# Nanobody mutations against a methylated-DNA-[protein]-cysteine S-methyltransferase domain

The site studied here places acidic side chains close to exposed nonpolar ones, so a binder has to accommodate charged groups and cover hydrophobic surface with the same few loops. The target is a methylated-DNA-[protein]-cysteine S-methyltransferase DNA binding domain-containing protein from the Terrabacteria group, possibly a single domain of it, and the binder is a nanobody (VHH). All structures and binding effects described here are computed predictions rather than measurements.

Target sequence: MNGTFHSVYEIVARIPEGKVATYGQIAQMLGKPRGARLVGWAMRAAPEHLDLPCHRVINRLGEMAPDYVFGGAHIQRALLEGEGVTFDRHGRVNMERHRWIG

Starting nanobody: QVQLVESGGGLVQAGDSLRVSCAGSGFTDNVPVVGWFRQAPGKEREFVASIRRDGDTGYADSVRGRFTISRDNAESMMYLQMNSLKPEDTAVYYCAAIQRFRDSSGQRRVRRYWGQGTQVTVSS

The two are predicted to dock like this:
Amino acid sequence: MNGTFHSVYEIVARIPEGKVATYGQIAQMLGKPRGARLVGWAMRAAPEHLDLPCHRVINRLGEMAPDYVFGGAHIQRALLEGEGVTFDRHGRVNMERHRWIG
Amino acid sequence: QVQLVESGGGLVQAGDSLRVSCAGSGFTDNVPVVGWFRQAPGKEREFVASIRRDGDTGYADSVRGRFTISRDNAESMMYLQMNSLKPEDTAVYYCAAIQRFRDSSGQRRVRRYWGQGTQVTVSS
């Protein structure tokens, strides 16, 4: 696992309960503002033993990860709702309320 | 620690029904979601169905209307009723559970547990 992936995991580990962060936001925090794809690769490779709150990472539209990631969109939404995260009528996270300011 | 054991897999004909079961070591308040995934030879593991502790369900489009997930929290059991089976449903079916816990810093985290899998084979 390379040092950039480790840096992604350190940021993800800090996302608070009830908050979310976007792939692009994490990339920007790494100093790699065009690195959202790299963050996505890091998340797919996340070691299970780190027990990271990966369910708190979403796209910039507030949409859930694809079904083959993090146990799928249904699982991710259930985890976020259990933390008090709210969703709009289109099934997107209420970003104004829940986006992590970092 | 959550432990999961699947059973009920087998060889069936297309159009048949089959029920697979997952016995857990405890579906406590800290296991908000359980579900089924499957993996066919040479393919990625894919989501099949999930069920929350409150009974809310989710299904992959490929199985919606044919498969029904249920859970018995008192017995720590989860079931997948598979109707109208197709050869494309052939896979190893894995039970999965998501446990919530707080780490030493007080942050809520999740841990995923997997069973060993049960083979379902649907012949044409």

Residues are numbered sequentially along each chain, not by an antibody scheme. In the starting model, the nanobody's CDR1 and CDR2 meet a target helix bearing I75 and A78. CDR3 reaches the target's L79 and H55, along with its loop residues E17, D51 and F70. Each round mutates the parent, meaning the best design so far, and is compared with it.

## 1. R52L + R111N

R52L + R111N is predicted to be tolerated, with no net gain. In CDR2, R52 rests against target A78 and forms a salt bridge with E81, whereas leucine gives up the bridge and touches both I75 and A78. In CDR3, N111 stays against target D51 but cannot keep the arginine's salt bridge. The nanobody's F47 and S50 also engage target F70, and its R100 hydrogen-bonds to the L79 backbone. Gains and losses may cancel, and the parent is retained.

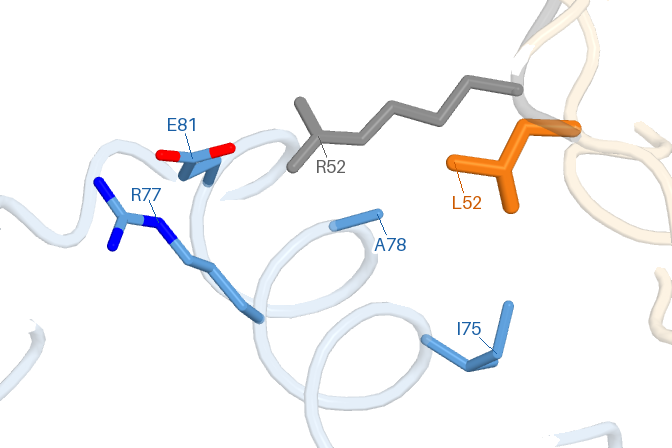
R52L beside target I75, R77, A78 and E81, with the old side chain in gray, the new one in orange and target residues in blue. Throughout, dashed lines are the polar contacts of just the one model drawn; only those that persist from model to model count as bonds in the text.

## 2. R109H

R109H is predicted to diminish binding and is dropped. CDR3 residue R109 lies along target D51 and hydrogen-bonds to its backbone. With histidine, the complex cannot be modelled reliably. A shorter, mostly neutral side chain plausibly lacks the reach and charge that suit this acidic loop.

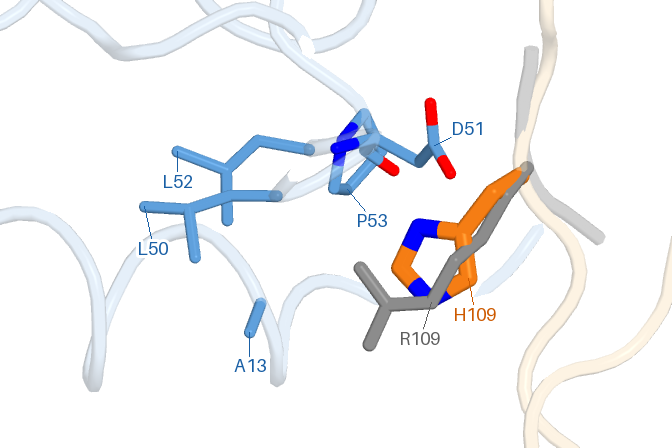
R109H with target A13, L50, D51, L52 and P53.

## 3. R102I

R102I scores level with the parent, which stays. Isoleucine removes a CDR3 salt bridge to target E17 and makes no lasting contact of its own. The hydrogen bond between nanobody R108 and target R56 also disappears. The bridge appears to contribute little, perhaps because R108 pairs with E17 as well.

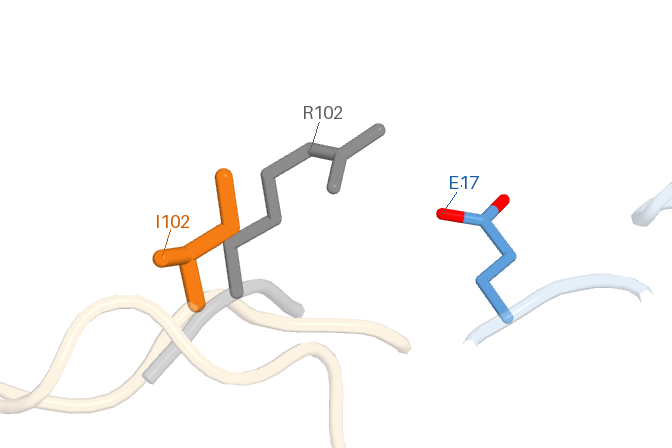
R102I and target E17.

## 4. S50W + G58T + Q107L

S50W + G58T + Q107L is predicted to be damaging and is not kept. In the parent's CDR2, S50 sits against target I75 and G58 grazes H74, while Q107 in CDR3 brushes A13, R14 and I15. The mutant has no dependable docking geometry. Tryptophan could crowd the helix, but the effects of the three mutations cannot be separated.

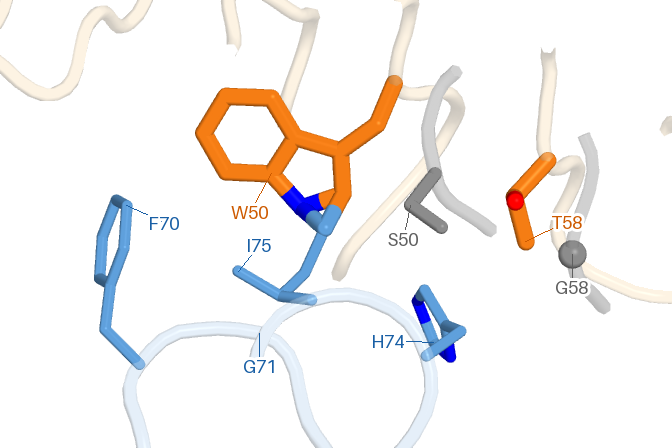
S50W and G58T near target F70, G71, H74 and I75.

## 5. I98M

I98M is predicted to be neutral, leaving the parent in place. CDR3 residue I98 contacts target L79, and the longer, flexible methionine reaches I75 too. The nanobody's F37 and R100 gain contacts with target I75 and G82, but its R102 loses the E17 bridge and its R112 leaves F70. Either hydrophobic side chain seems to suit this nonpolar stretch.

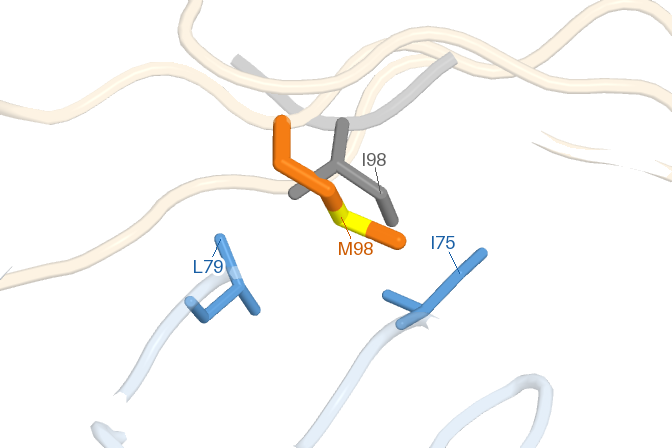
I98M beside target I75 and L79.

## 6. R102H

R102H is predicted to be tolerated but is not adopted. Like isoleucine, histidine loses the bridge to target E17 without finding another partner. Nanobody V33 now touches target L79, and R109 touches A13 while losing its hydrogen bond to D51. The nanobody's D56 also approaches the like-charged target E81. Two dissimilar replacements with no net effect suggest that R102 is dispensable.

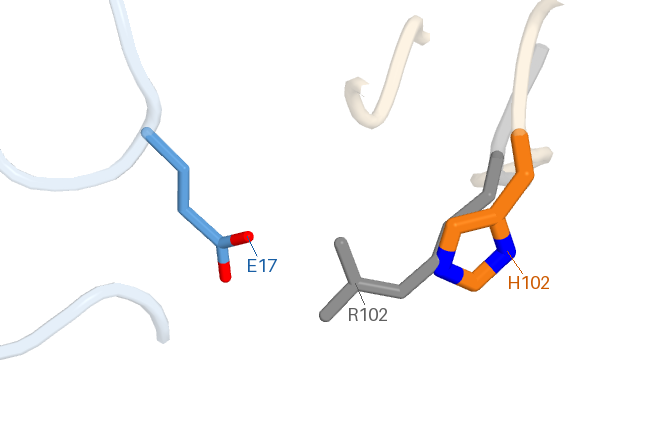
R102H and target E17.

## 7. I98A + R100S + V110T

I98A + R100S + V110T scores below the parent and is discarded. In the parent's CDR3, I98 and V110 both contact target L79, V110 also meets H55, and R100 skims G82. The mutant's placement is uncertain. Alanine removes hydrophobic bulk and threonine swaps a methyl for a hydroxyl, so poorer coverage of L79 is a reasonable, though unproven, explanation.

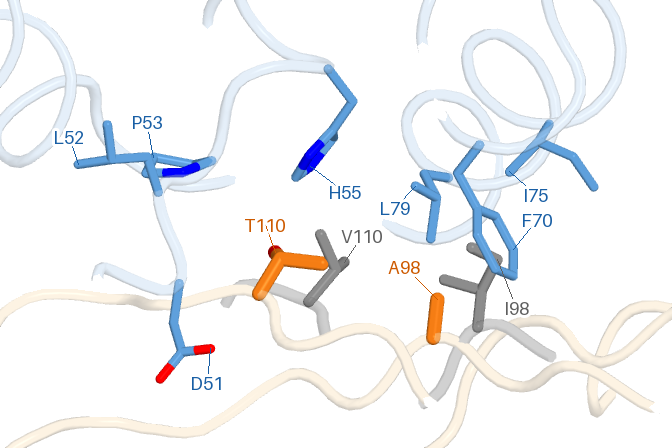
V110T and I98A with target D51, L52, P53, H55, F70, I75 and L79.

## 8. R52N + F101L + R112H

Binding is predicted to diminish with R52N + F101L + R112H, so the parent stands. The original side chains contact separate parts of the target: R52 meets A78 and E81, F101 meets D51, and R112 meets F70. All three become smaller, two positive charges are largely lost, and no well-defined complex emerges. No single mutation can be blamed.

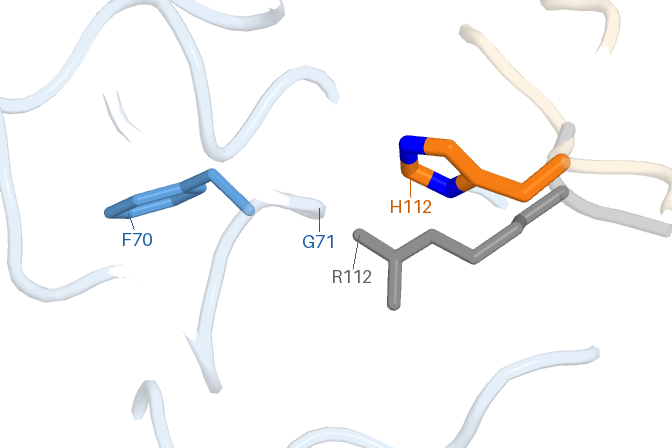
R112H near target F70 and G71.

## 9. P32L + S50T

P32L + S50T is predicted to be damaging and is set aside. P32 in CDR1 only grazes target L79, while S50 sits against I75. The model cannot place the mutant with confidence. Removing proline may loosen CDR1, or the extra methyl of threonine may fit poorly against the target.

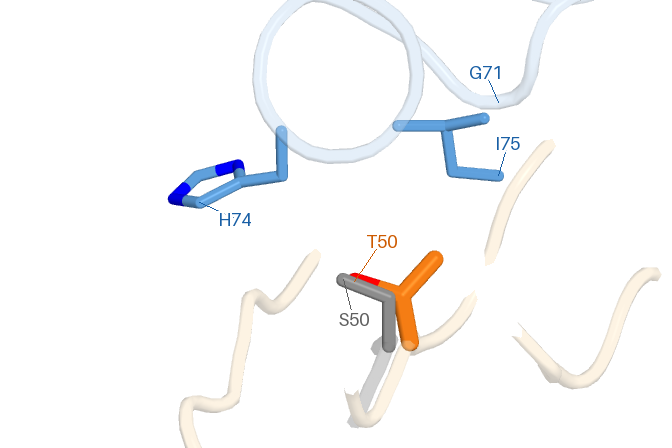
S50T beside target G71, H74 and I75.

## 10. F101N + R108K

F101N + R108K scores below the parent and is not carried forward. In CDR3, F101 lies against target D51, while R108 contacts E17, forms a salt bridge with it and makes a backbone hydrogen bond with R56. The mutant has no reliable bound arrangement. Lysine preserves the charge, so the cost may come from its different shape, the loss of the aromatic ring at 101, or both.

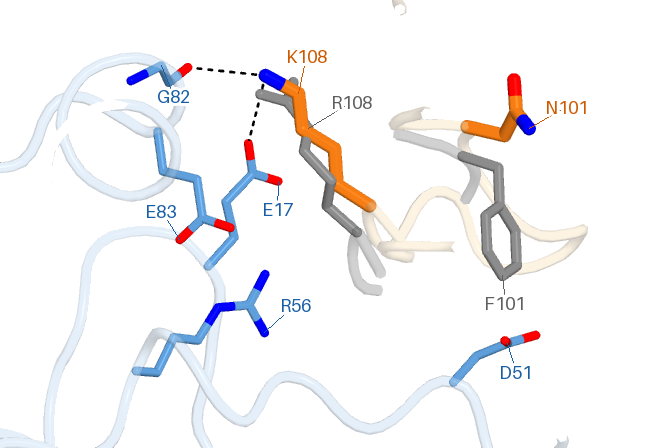
R108K and F101N with target E17, D51, R56, G82 and E83.

## 11. R52L

R52L alone is predicted to boost binding and gives the new parent. Leucine again trades the salt bridge to target E81 for nonpolar contact spanning I75 and A78. The nanobody's F47 and S50 close on target F70, with S50 hydrogen-bonding to its backbone. Covering the helix appears to be worth more than the ion pair. The comparison with round 1 suggests that R111N cancels this benefit, probably by removing the bridge to target D51.

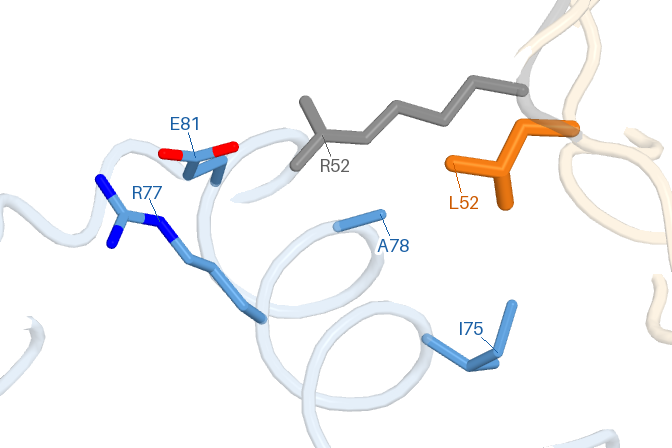
R52L beside target I75, R77, A78 and E81.

## 12. R108L

R108L is predicted to be advantageous and joins R52L in the parent. Leucine cannot form a salt bridge with target E17, but it still touches that residue, adds contact with E83 and preserves the backbone hydrogen bond with R56. Nanobody Q107 loses a hydrogen bond to the target I15 backbone. Shape seems to matter more than charge here, with leucine perhaps resting on the aliphatic stems of the glutamates.

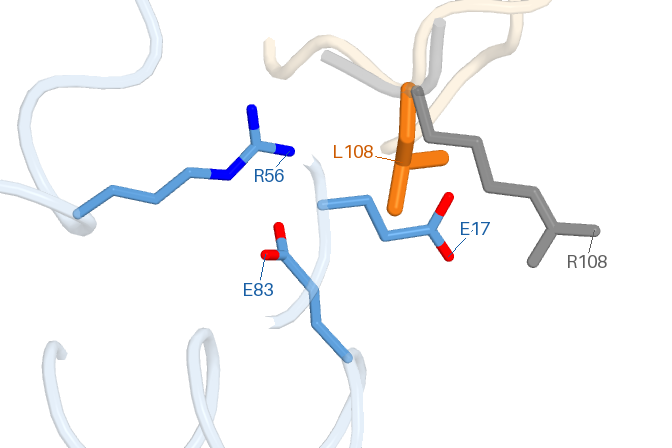
R108L among target E17, R56 and E83.

## 13. V34T + Q99A

V34T + Q99A scores above the parent and replaces it. Position 34 in CDR1 only brushes target F70 as either valine or threonine, and position 99 in CDR3 has no persistent target contact before or after. Nanobody R109 loses a hydrogen bond to the target L50 backbone. The contacts do not explain the gain, which cannot be assigned to either mutation.

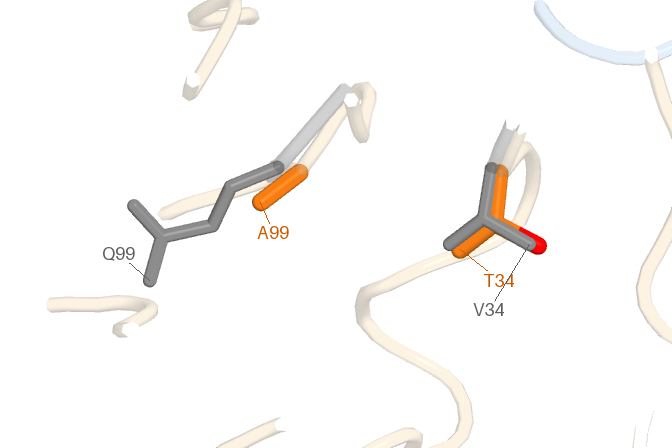
V34T and Q99A, with no target residue near enough to be drawn.

## 14. D29S + D54N + D103N

D29S + D54N + D103N is predicted to boost binding and becomes the parent. These positions, one in each CDR, make no stable target contact in either form. Removing their negative charges may ease long-range repulsion from the acidic site, although their individual contributions are unknown. In CDR3, F101 regains contact with target D51, and R109 hydrogen-bonds to the A13 and D51 backbones. Nanobody R111 lies less closely against D51 while keeping its salt bridge, and W114 loses a hydrogen bond to target E48.

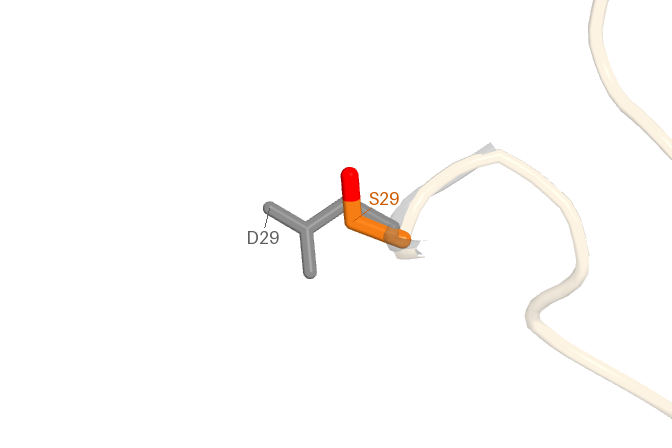
D29S, with no target residue within drawing range.

## 15. V33L + F101L + L108K

V33L + F101L + L108K is predicted to diminish binding sharply and is rejected. In CDR1, L33 keeps the valine's contacts with target F70 and I75 and adds L79. L101, however, no longer reaches D51, and K108 forms a bridge to E17 at the expense of the E83 contact and the hydrogen bond with R56.

Nanobody P32 gains contact with target L79 as I98 loses it. R102 loses its E17 bridge, R111 moves closer to D51, and R109 exchanges its hydrogen bond to A13 for one to L50. CDR3 may be seated less well, but the loss cannot be traced to one mutation.

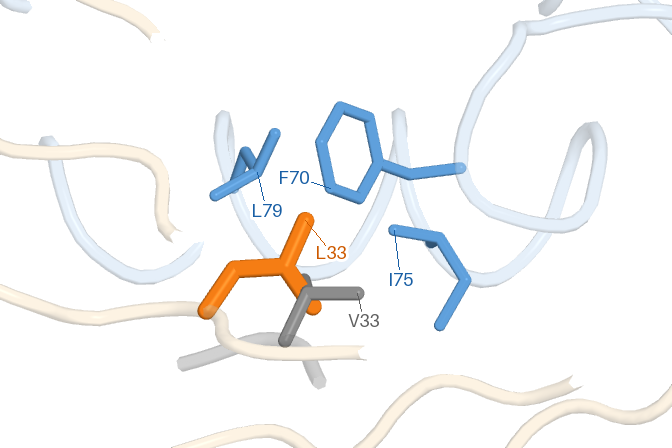
V33L beside target F70, I75 and L79.

## 16. S50F

S50F scores far below the parent, which is retained. In CDR2, S50 nestles against target F70 and hydrogen-bonds to its backbone. Phenylalanine loses both interactions and meets H74 and I75 instead. Together with the tryptophan and threonine variants, which include other mutations, this suggests a tight space best filled by a small, unbranched hydrogen-bond donor.

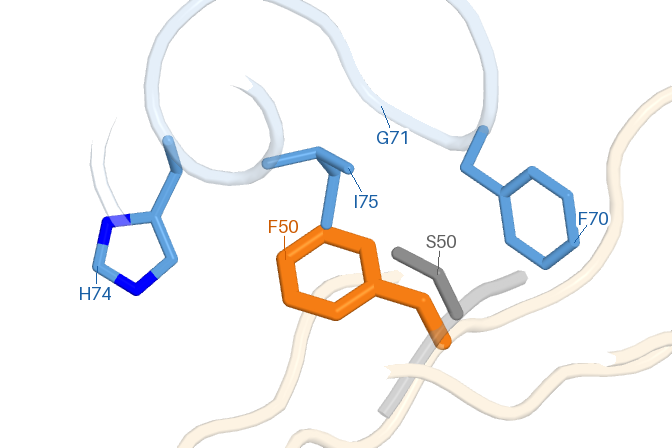
S50F with target F70, G71, H74 and I75.

## What the predictions favor at this site

The best design comes from round 14 and carries D29S + V34T + R52L + D54N + Q99A + D103N + R108L. It scores far above the starting nanobody, and its interface is modelled with confidence.

Final nanobody: QVQLVESGGGLVQAGDSLRVSCAGSGFTSNVPVTGWFRQAPGKEREFVASILRNGDTGYADSVRGRFTISRDNAESMMYLQMNSLKPEDTAVYYCAAIARFRNSSGQLRVRRYWGQGTQVTVSS

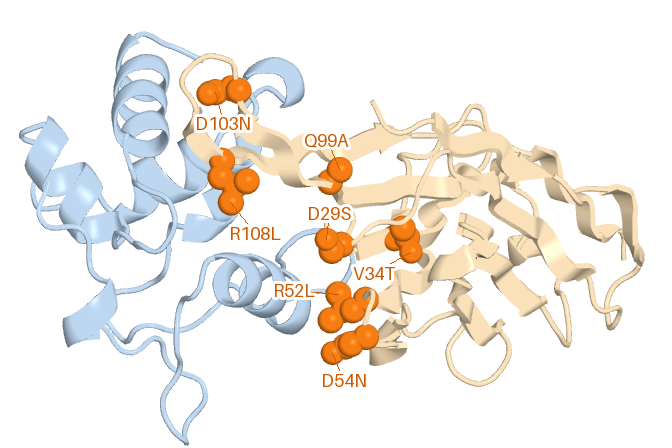
The final complex, with the target in pale blue, the nanobody in pale orange and the side chains that differ from the start as orange spheres.

The predictions favor a hydrophobic surface around target F70 and the I75–A78–L79 helix face. Nanobody V33, A96, I98 and the framework residues F37 and F47 surround F70, while leucine at 52 covers the helix. Position 50 is best left as serine, and position 98 accepts isoleucine or methionine.

Around target D51, the models favor arginine at nanobody position 109 for backbone hydrogen bonds and, less directly, at 111 for a salt bridge. F101, V110 and R112 contact target D51, H55 and E48 respectively. They appear worth keeping, although each is changed only alongside other mutations. Near target E17 and E83, leucine is preferred at 108, and the bridge from R102 appears optional.

Predicted binding argues against bulk at 50, histidine at 109 and, more tentatively, lysine at 108 and surplus aspartates in the CDRs. A nearby target carboxylate does not by itself call for a positive partner: at 52 and 108, the predictions favor leucine over an arginine that forms a salt bridge.